Student: How does a small helical binder grip a surface that mixes oily and aromatic side chains with charged ones? The target is the HTH-type transcriptional repressor YvoA, from unclassified Actinomycetota.

Target sequence: MIEASKINRNLKVPYYYQLYESIIENIENNILVEGDKLAAEMELCEQYGVSRITVRQALKELELNGFIVRERGRGTFVRRKIETHSLQKVSSIVDELRREGIKTENKILVNKAVIPEERVKKILNLNSGEQILFVKRLIFAYGGPLYITKAYLPYRITGKISTRVLRENSFTNIITDIPALKLIHSKRILEPAVPDAEILELLCLRGSAKKVIHYLQTIWTARYAQETVTLYFEEYFNPTKGKFVFEKNYE

Starting minibinder, 89 residues: MKELIEALMKLRYISFRLAKQSEDEEERELGREIYRAAKEYARSMGEDPEARDRILELLSRLERLAGGRYAEQINRIYELLAKIEEKNR

The predicted pose of the binder on its target:
Amino acid sequence: MIEASKINRNLKVPYYYQLYESIIENIENNILVEGDKLAAEMELCEQYGVSRITVRQALKELELNGFIVRERGRGTFVRRKIETHSLQKVSSIVDELRREGIKTENKILVNKAVIPEERVKKILNLNSGEQILFVKRLIFAYGGPLYITKAYLPYRITGKISTRVLRENSFTNIITDIPALKLIHSKRILEPAVPDAEILELLCLRGSAKKVIHYLQTIWTARYAQETVTLYFEEYFNPTKGKFVFEKNYE
Amino acid sequence: MKELIEALMKLRYISFRLAKQSEDEEERELGREIYRAAKEYARSMGEDPEARDRILELLSRLERLAGGRYAEQINRIYELLAKIEEKNR
Repeated sequence: MIEASKINRNLKVPYYYQLYESIIENIENNILVEGDKLAAEMELCEQYGVSRITVRQALKELELNGFIVRERGRGTFVRRKIETHSLQKVSSIVDELRREGIKTENKILVNKAVIPEERVKKILNLNSGEQILFVKRLIFAYGGPLYITKAYLPYRITGKISTRVLRENSFTNIITDIPALKLIHSKRILEPAVPDAEILELLCLRGSAKKVIHYLQTIWTARYAQETVTLYFEEYFNPTKGKFVFEKNYE
Repeated sequence: MKELIEALMKLRYISFRLAKQSEDEEERELGREIYRAAKEYARSMGEDPEARDRILELLSRLERLAGGRYAEQINRIYELLAKIEEKNR
């Protein structure tokens, strides 16, 4: 049951805006949570003491601003952030492992703003002197180190990202949660590689007879305001701890 | 009026995302400050220059803290605030 703020009839701000604010407050205060069904229009009219036209306008604005979704024949619901991200087709390996019930742990090895080397500068199409946020993350699963992610993110796009956020979230979730970005395209290239000694050490493959690992490059293309931008990832996988499974439904 | 309500709705989106959904305490506090400043601006129907200046200061802090994460919303708010000031003369 929602907690309705009283409409202040002495304010010149429209009633539909006040109702809009009140519903957002209920979501913010966890009285309405993601996926909850909102009260029917008639019930909202009664609770707030406003006309049906006012309620409809507030709901229209809430939908336009991404707080609710209308499902024809089923009602109006608080928007689910997780469901939106799950439809993007490119999920992180961490998210897939967790979906399968496999425990994962992330260790952040590097999290800093740097001037990138020329190779990365070209991949990201950066201006001279432009910085990236460089992140190196070691992911544990199956009782040991599974893979390392190197993330190369234009600093003007992401700004600083706290180590806690990086430890607790997939890069897919972090990137898709940036309001100014709209993902357009992703390209992933998986190939065998012989990594340097540091990677072998971090993956606990020192002394292994097999030094060939799985190397994955991911290039995200996104709309940012009026321009197209790129985000770049390199990942190095322990080939002895898991496998890649690719599935597609053709229905 | 249309410009004012649009500006207020975009400010509310930003404040909600920061205060409710950010894992960084500095960002959460900034969101609460933006919310409070936007309410004062709304009470004045966009005519309170102190509230407007506070919003501009807070959005500048947001740009420094969050980089470009909210750039689309911030740029639109700047446009709307400028139109409101033009009408206020």

Tutor: It has to repay the cost of displacing water from both kinds of group. Each round is compared with the working design, the best so far. All structures and effects on binding here are computed, not measured.

Student: The first round changes binder isoleucine 5 to valine and methionine 45 to aspartate. Ile5 rests against target Pro14, Tyr16 and Tyr17, and Met45 against target Lys12 and Val13. Help, hindrance or neither?

Tutor: A large predicted hindrance, with no reliable placement of the binder. Both changes remove nonpolar surface, which may explain it, but their effects can't be separated.

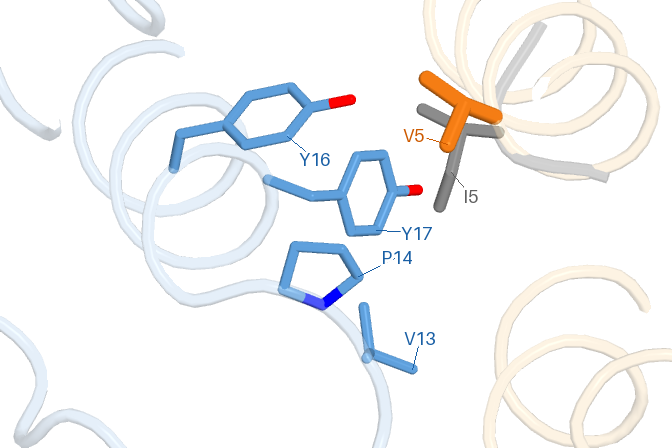
Isoleucine 5 to valine, overlaid on the earlier pose by target Pro14, Tyr16 and Tyr17, with the old side chain gray, the new orange and target residues blue. Dashes in these pictures mark polar contacts in a single prediction; some don't hold up in repeat predictions, and the text doesn't count them.

Student: How does methionine 9 to valine fare, together with tyrosine 35 to proline? Met9 touches target Tyr16, Tyr17, Tyr20 and Glu61, while Tyr35 hydrogen-bonds to target Glu25.

Tutor: Far worse in the prediction, and the pose is uncertain. Valine may be too short, and proline may disrupt the binder's second helix.

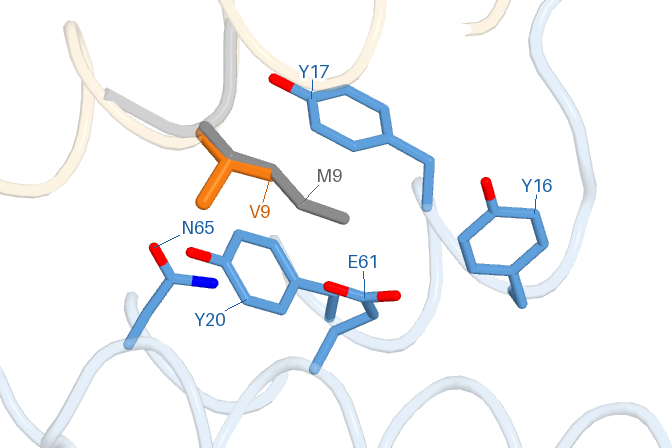
Methionine 9 to valine, overlaid on the earlier pose by target Tyr16, Tyr17 and Tyr20.

Student: Binder Phe16 lies against target Ile27, Glu28 and Phe67, and binder Arg69 hydrogen-bonds to the target backbone around Thr158. Do phenylalanine 16 to asparagine and arginine 69 to alanine undermine the working design?

Tutor: Yes, severely, as modelled. No convincing complex forms. Losing the ring's packing could be responsible, as could losing the arginine's contacts.

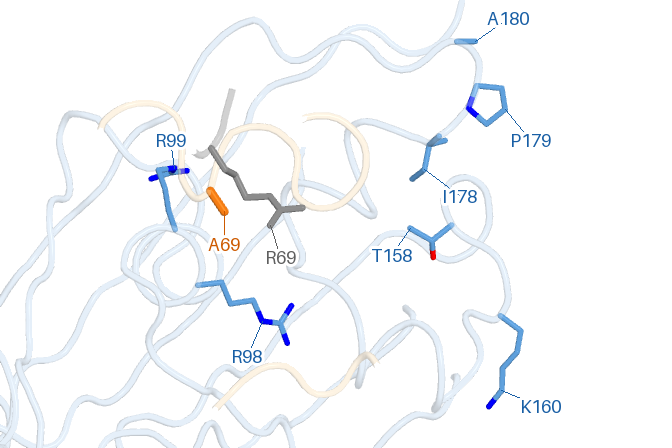
Arginine 69 to alanine, with target Thr158, Lys160 and Ile178.

Student: What's your verdict on tyrosine 35 to lysine, replacing that hydrogen bond to target Glu25?

Tutor: A predicted help, and it is carried forward. Lys35 forms salt bridges with target Glu25 and Glu28, and binder Arg12 gains one with Glu25, though a few contacts elsewhere disappear. A positive charge probably suits these clustered carboxylates better than a neutral hydroxyl.

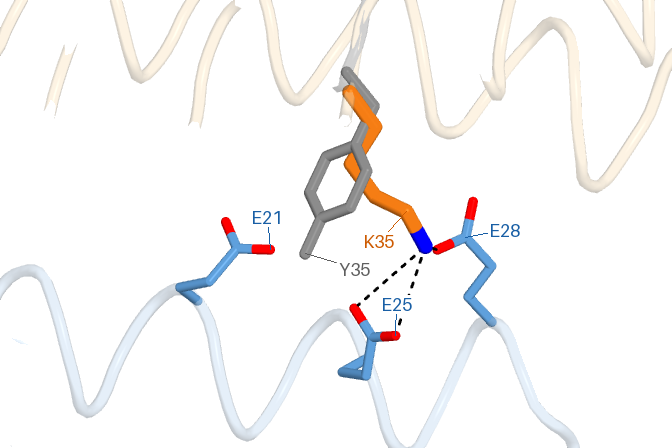
Tyrosine 35 to lysine, with target Glu21, Glu25 and Glu28.

Student: How do leucine 8 to valine and serine 15 to glycine compare? Leu8 leans on target Tyr17, and Ser15 grazes target Glu28.

Tutor: The pair is predicted to fare worse. Val8 still meets Tyr17, Gly15 has no lasting contact, and binder Arg12 and Lys35 lose their bridges to target Glu25. Both new residues favor helices less, so the first helix may be unsettled.

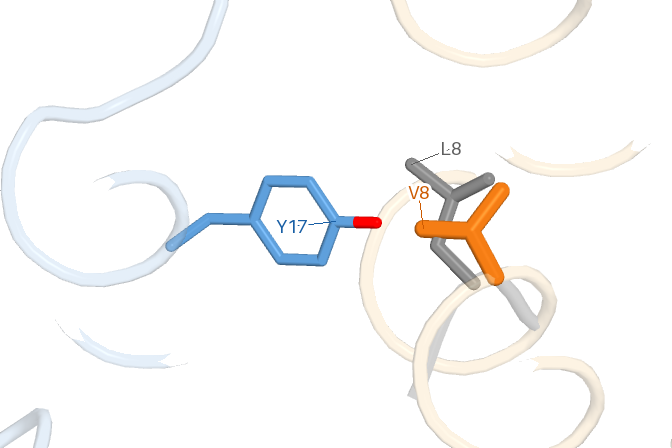
Leucine 8 to valine, with target Tyr17.

Student: Binder Tyr13 only brushes target Asn65 and Phe67, as binder Ala42 does target Val13. Do tyrosine 13 to glutamate and alanine 42 to threonine set the design back?

Tutor: Yes, the computed setback is large. Glu13 still skims Phe67, and Thr42 skims Val13, so the contacts don't explain it.

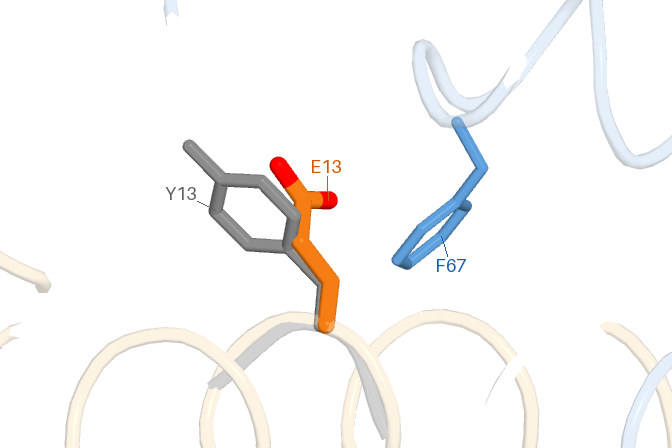
Tyrosine 13 to glutamate, with target Phe67.

Student: Is methionine 9 to arginine a help or a hindrance? Met9 now sits against target Tyr17, Tyr20 and Glu61.

Tutor: A major hindrance, by prediction, leaving no trustworthy pose. Despite the nearby glutamate, this largely aromatic patch may not repay the cost of burying a charge.

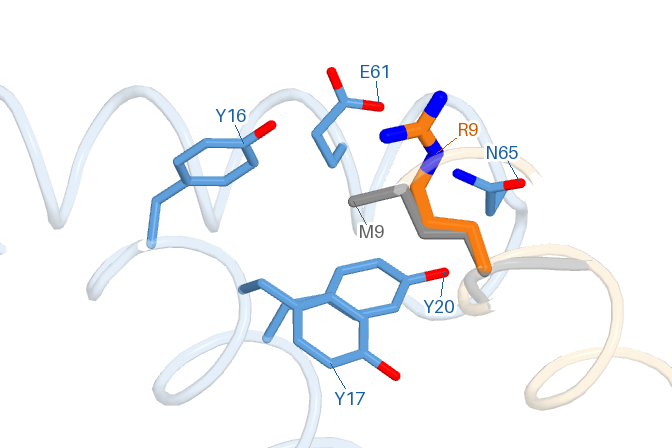
Methionine 9 to arginine, overlaid on the earlier pose by target Tyr17, Tyr20 and Glu61.

Student: How does leucine 8 to isoleucine fare alongside lysine 20 to glutamate? Leu8 contacts target Tyr17, while Lys20 lies along target Glu28 and hydrogen-bonds to Asn30.

Tutor: Much worse, as computed, with the binder's position unresolved. Glu20 could repel target Glu28, though isoleucine's branching near the backbone may also matter.

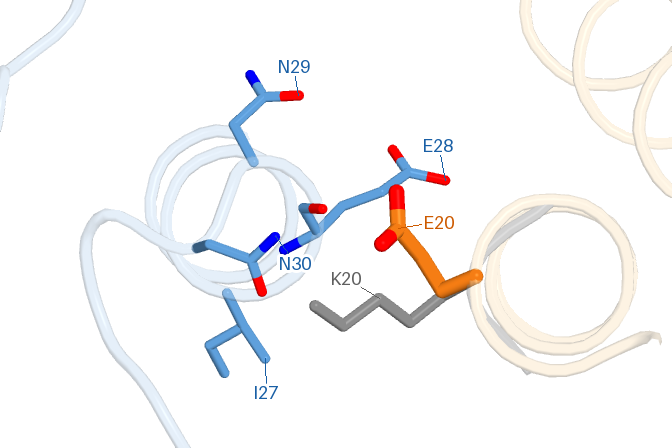
Lysine 20 to glutamate, overlaid on the earlier pose by target Glu28 and Asn30.

Student: Binder Arg12 presses against target Glu21 and Ile24 and forms salt bridges with Glu21, Glu25 and Glu28. Does arginine 12 to glutamine undermine that?

Tutor: Yes, predicted binding falls sharply, and no dependable pose remains. Glutamine can hydrogen-bond, but presumably lacks the charge and reach to hold these glutamates.

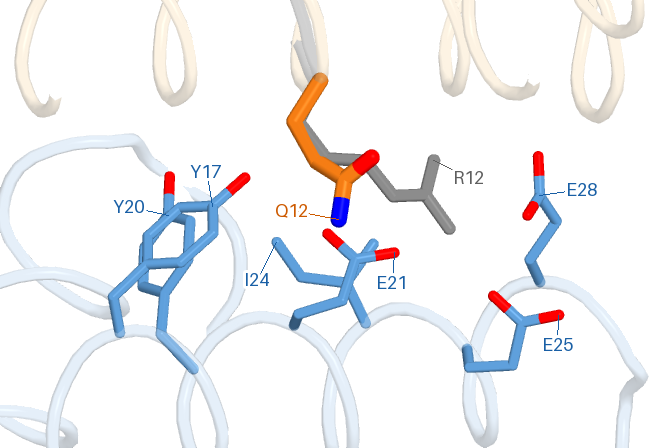
Arginine 12 to glutamine, overlaid on the earlier pose by target Glu21, Ile24, Glu25 and Glu28.

Student: What's the verdict on alanine 42 to methionine with tyrosine 78 to arginine? Ala42 hardly reaches target Val13, and Tyr78 has no consistent target contact.

Tutor: A help in the predictions, and both join the working design. Met42 settles against target Val13 and Tyr17, while Arg78 finds no regular partner on the target. Added nonpolar packing is a plausible reason, but neither change is tested alone.

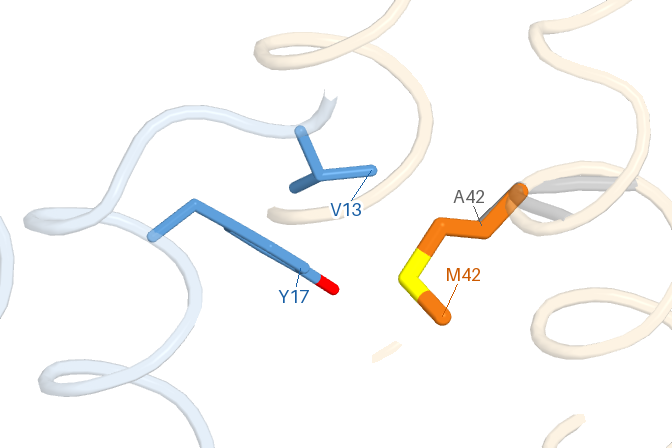
Alanine 42 to methionine, with target Val13 and Tyr17.

Student: How do methionine 9 to tyrosine and lysine 20 to arginine fare? Here Met9 meets target Tyr16, Tyr17, Tyr20 and Glu61, and Lys20 meets target Glu28 and Asn30.

Tutor: Far worse, as modelled. Tyr9 keeps those partners except Tyr16, which binder Ile5 also loses. Arg20 hydrogen-bonds to target Asn30 and the backbone of Ile27 and Glu28. A rigid ring may fit less well than flexible methionine, but the arginine could share the blame.

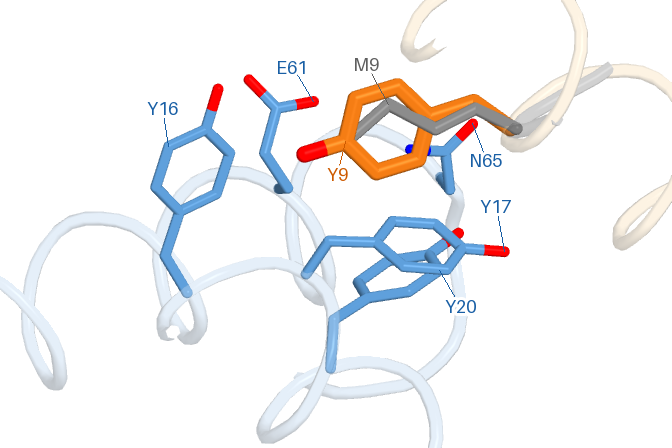
Methionine 9 to tyrosine, with target Tyr16, Tyr17, Tyr20 and Glu61.

Student: Does arginine 12 to phenylalanine weaken the design, given Arg12's contacts with target Ile24 and the glutamate cluster?

Tutor: Yes, greatly, in the prediction, which offers no clear binding arrangement. A ring might cover Ile24, but would probably leave the carboxylates without a partner.

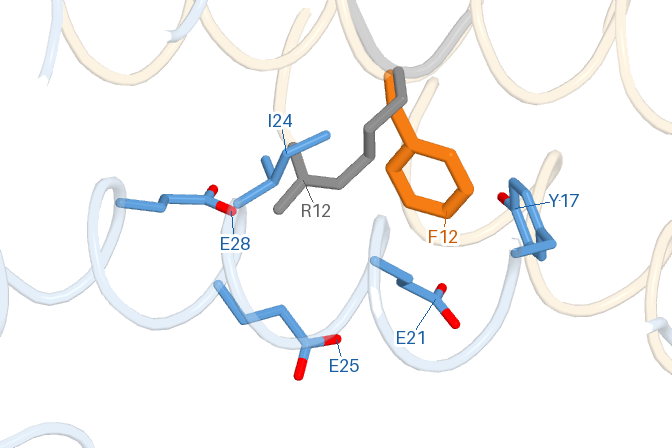
Arginine 12 to phenylalanine, with target Glu21, Ile24, Glu25 and Glu28.

Student: Binder Ala19 just grazes target Glu28. Is alanine 19 to isoleucine a help, a hindrance or neither?

Tutor: A computed help, so it stays. Ile19 rests against Glu28, although binder Glu23 loses contact with target Val165. Glutamate has a hydrocarbon stem, which the larger side chain may cover.

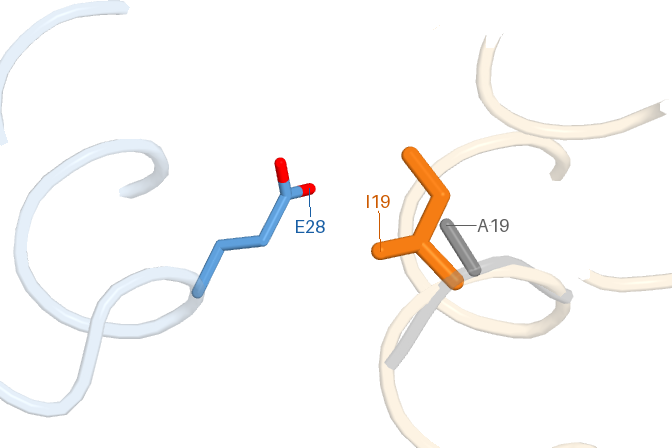
Alanine 19 to isoleucine, with target Glu28.

Student: How does lysine 35 to asparagine compare, where Lys35 pairs with target Glu25 and Glu28?

Tutor: It is predicted to fare worse. Asn35 scarcely reaches Glu28, and binder Arg12 loses its bridge to Glu25. That again suggests this position benefits from a long, positive side chain.

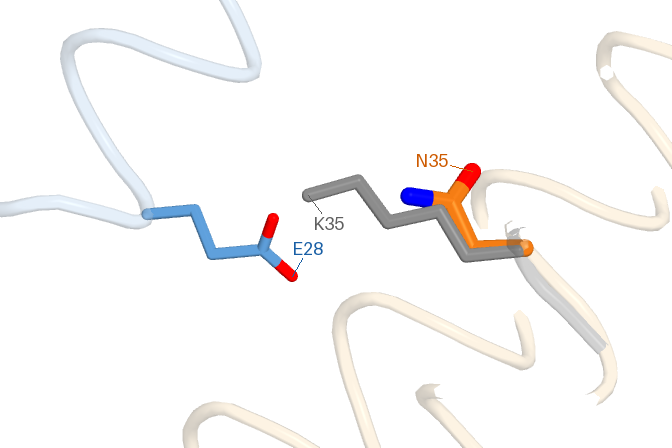
Lysine 35 to asparagine, with target Glu28.

Student: Does leucine 8 to glutamate, at the contact with target Tyr17, undermine the working design?

Tutor: Yes, expected binding is weaker. Glu8 still touches Tyr17, but a carboxylate is probably a poorer neighbor for the ring than leucine's hydrocarbon.

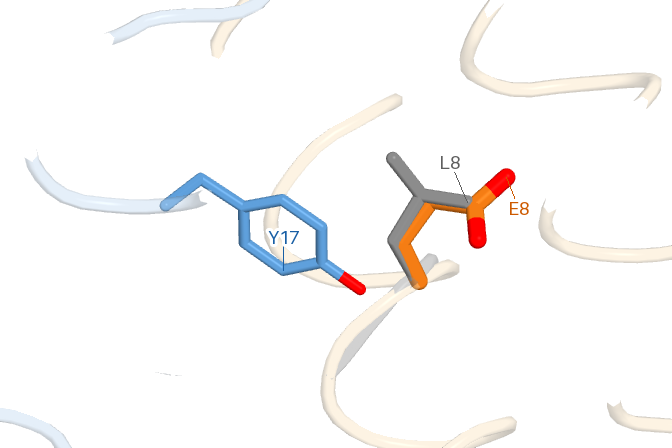
Leucine 8 to glutamate, with target Tyr17.

Student: And your verdict on arginine 12 to lysine? Arg12 contacts target Glu21, Ile24, Glu25 and Glu28.

Tutor: A large hindrance, as computed. Lys12 keeps Ile24 and the bridges to Glu25 and Glu28, but loses Glu21. Charge alone seems insufficient, and arginine's broad guanidinium group may be needed to span the cluster.

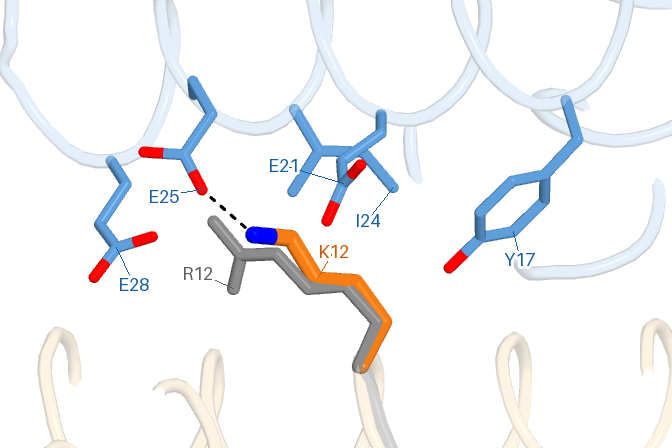
Arginine 12 to lysine, with target Glu21, Ile24, Glu25 and Glu28.

Student: How do leucine 8 to alanine and methionine 9 to glutamate fare? Leu8 touches target Tyr17, and Met9 touches target Tyr17, Tyr20 and Glu61.

Tutor: Far worse, by prediction. Ala8 keeps Tyr17, while Glu9 packs only against Tyr20 and sits near the like charge of Glu61. Repulsion and reduced packing may both contribute.

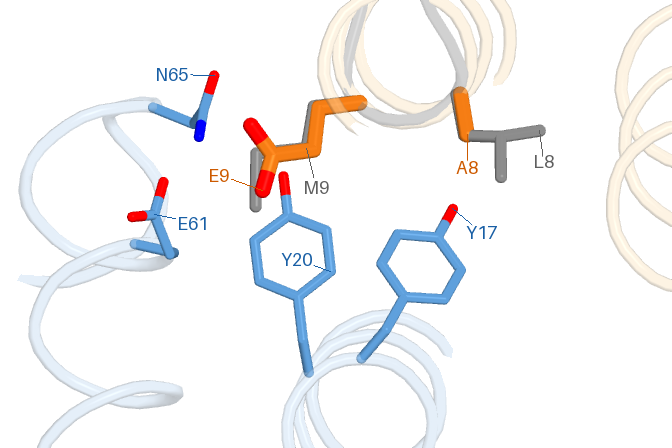
Methionine 9 to glutamate and leucine 8 to alanine, with target Tyr17, Tyr20 and Glu61.

Student: Which design ranks best overall?

Tutor: The one combining tyrosine 35 to lysine, alanine 42 to methionine, tyrosine 78 to arginine and alanine 19 to isoleucine. Its predicted binding is far better than the starting design's, with a confidently modelled interface.

Final sequence: MKELIEALMKLRYISFRLIKQSEDEEERELGREIKRAAKEYMRSMGEDPEARDRILELLSRLERLAGGRYAEQINRIRELLAKIEEKNR

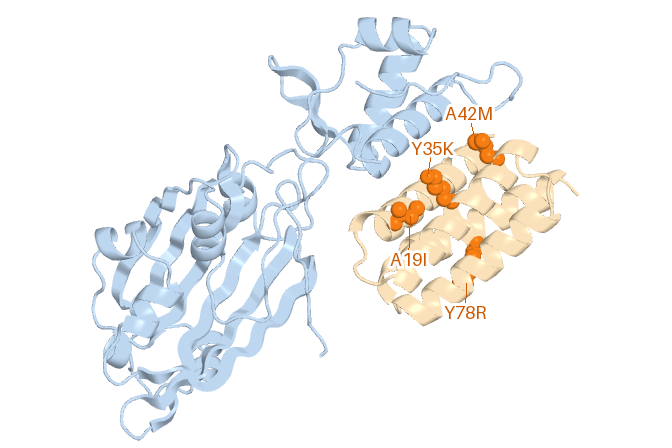
The final complex, with the target pale blue, the binder pale orange and side chains that differ from the start as orange spheres.

Student: So what does this target want from a binder?

Tutor: The predictions favor nonpolar side chains over the target's Val13, Pro14, Tyr16, Tyr17 and Tyr20, supplied by binder Met1, Ile5, Leu8, Met9, Met42 and Met45. Next to that patch, they favor long, positive side chains facing target Glu21, Glu25 and Glu28: specifically arginine at binder position 12, supported by lysine at 35. Farther along, binder Phe16 covers target Ile24, Ile27 and Phe67, binder Ile19 and Lys20 lie against target Glu28, and Lys20 hydrogen-bonds to target Asn30.

They disfavor glutamate at binder position 8, arginine at 9, asparagine at 35 and every replacement tried for Arg12, even lysine. Paired changes also caution, less directly, against other substitutes for Met9, losing the ring at 16, acidic residues at 13, 20 or 45, and proline or glycine within the contacting helices.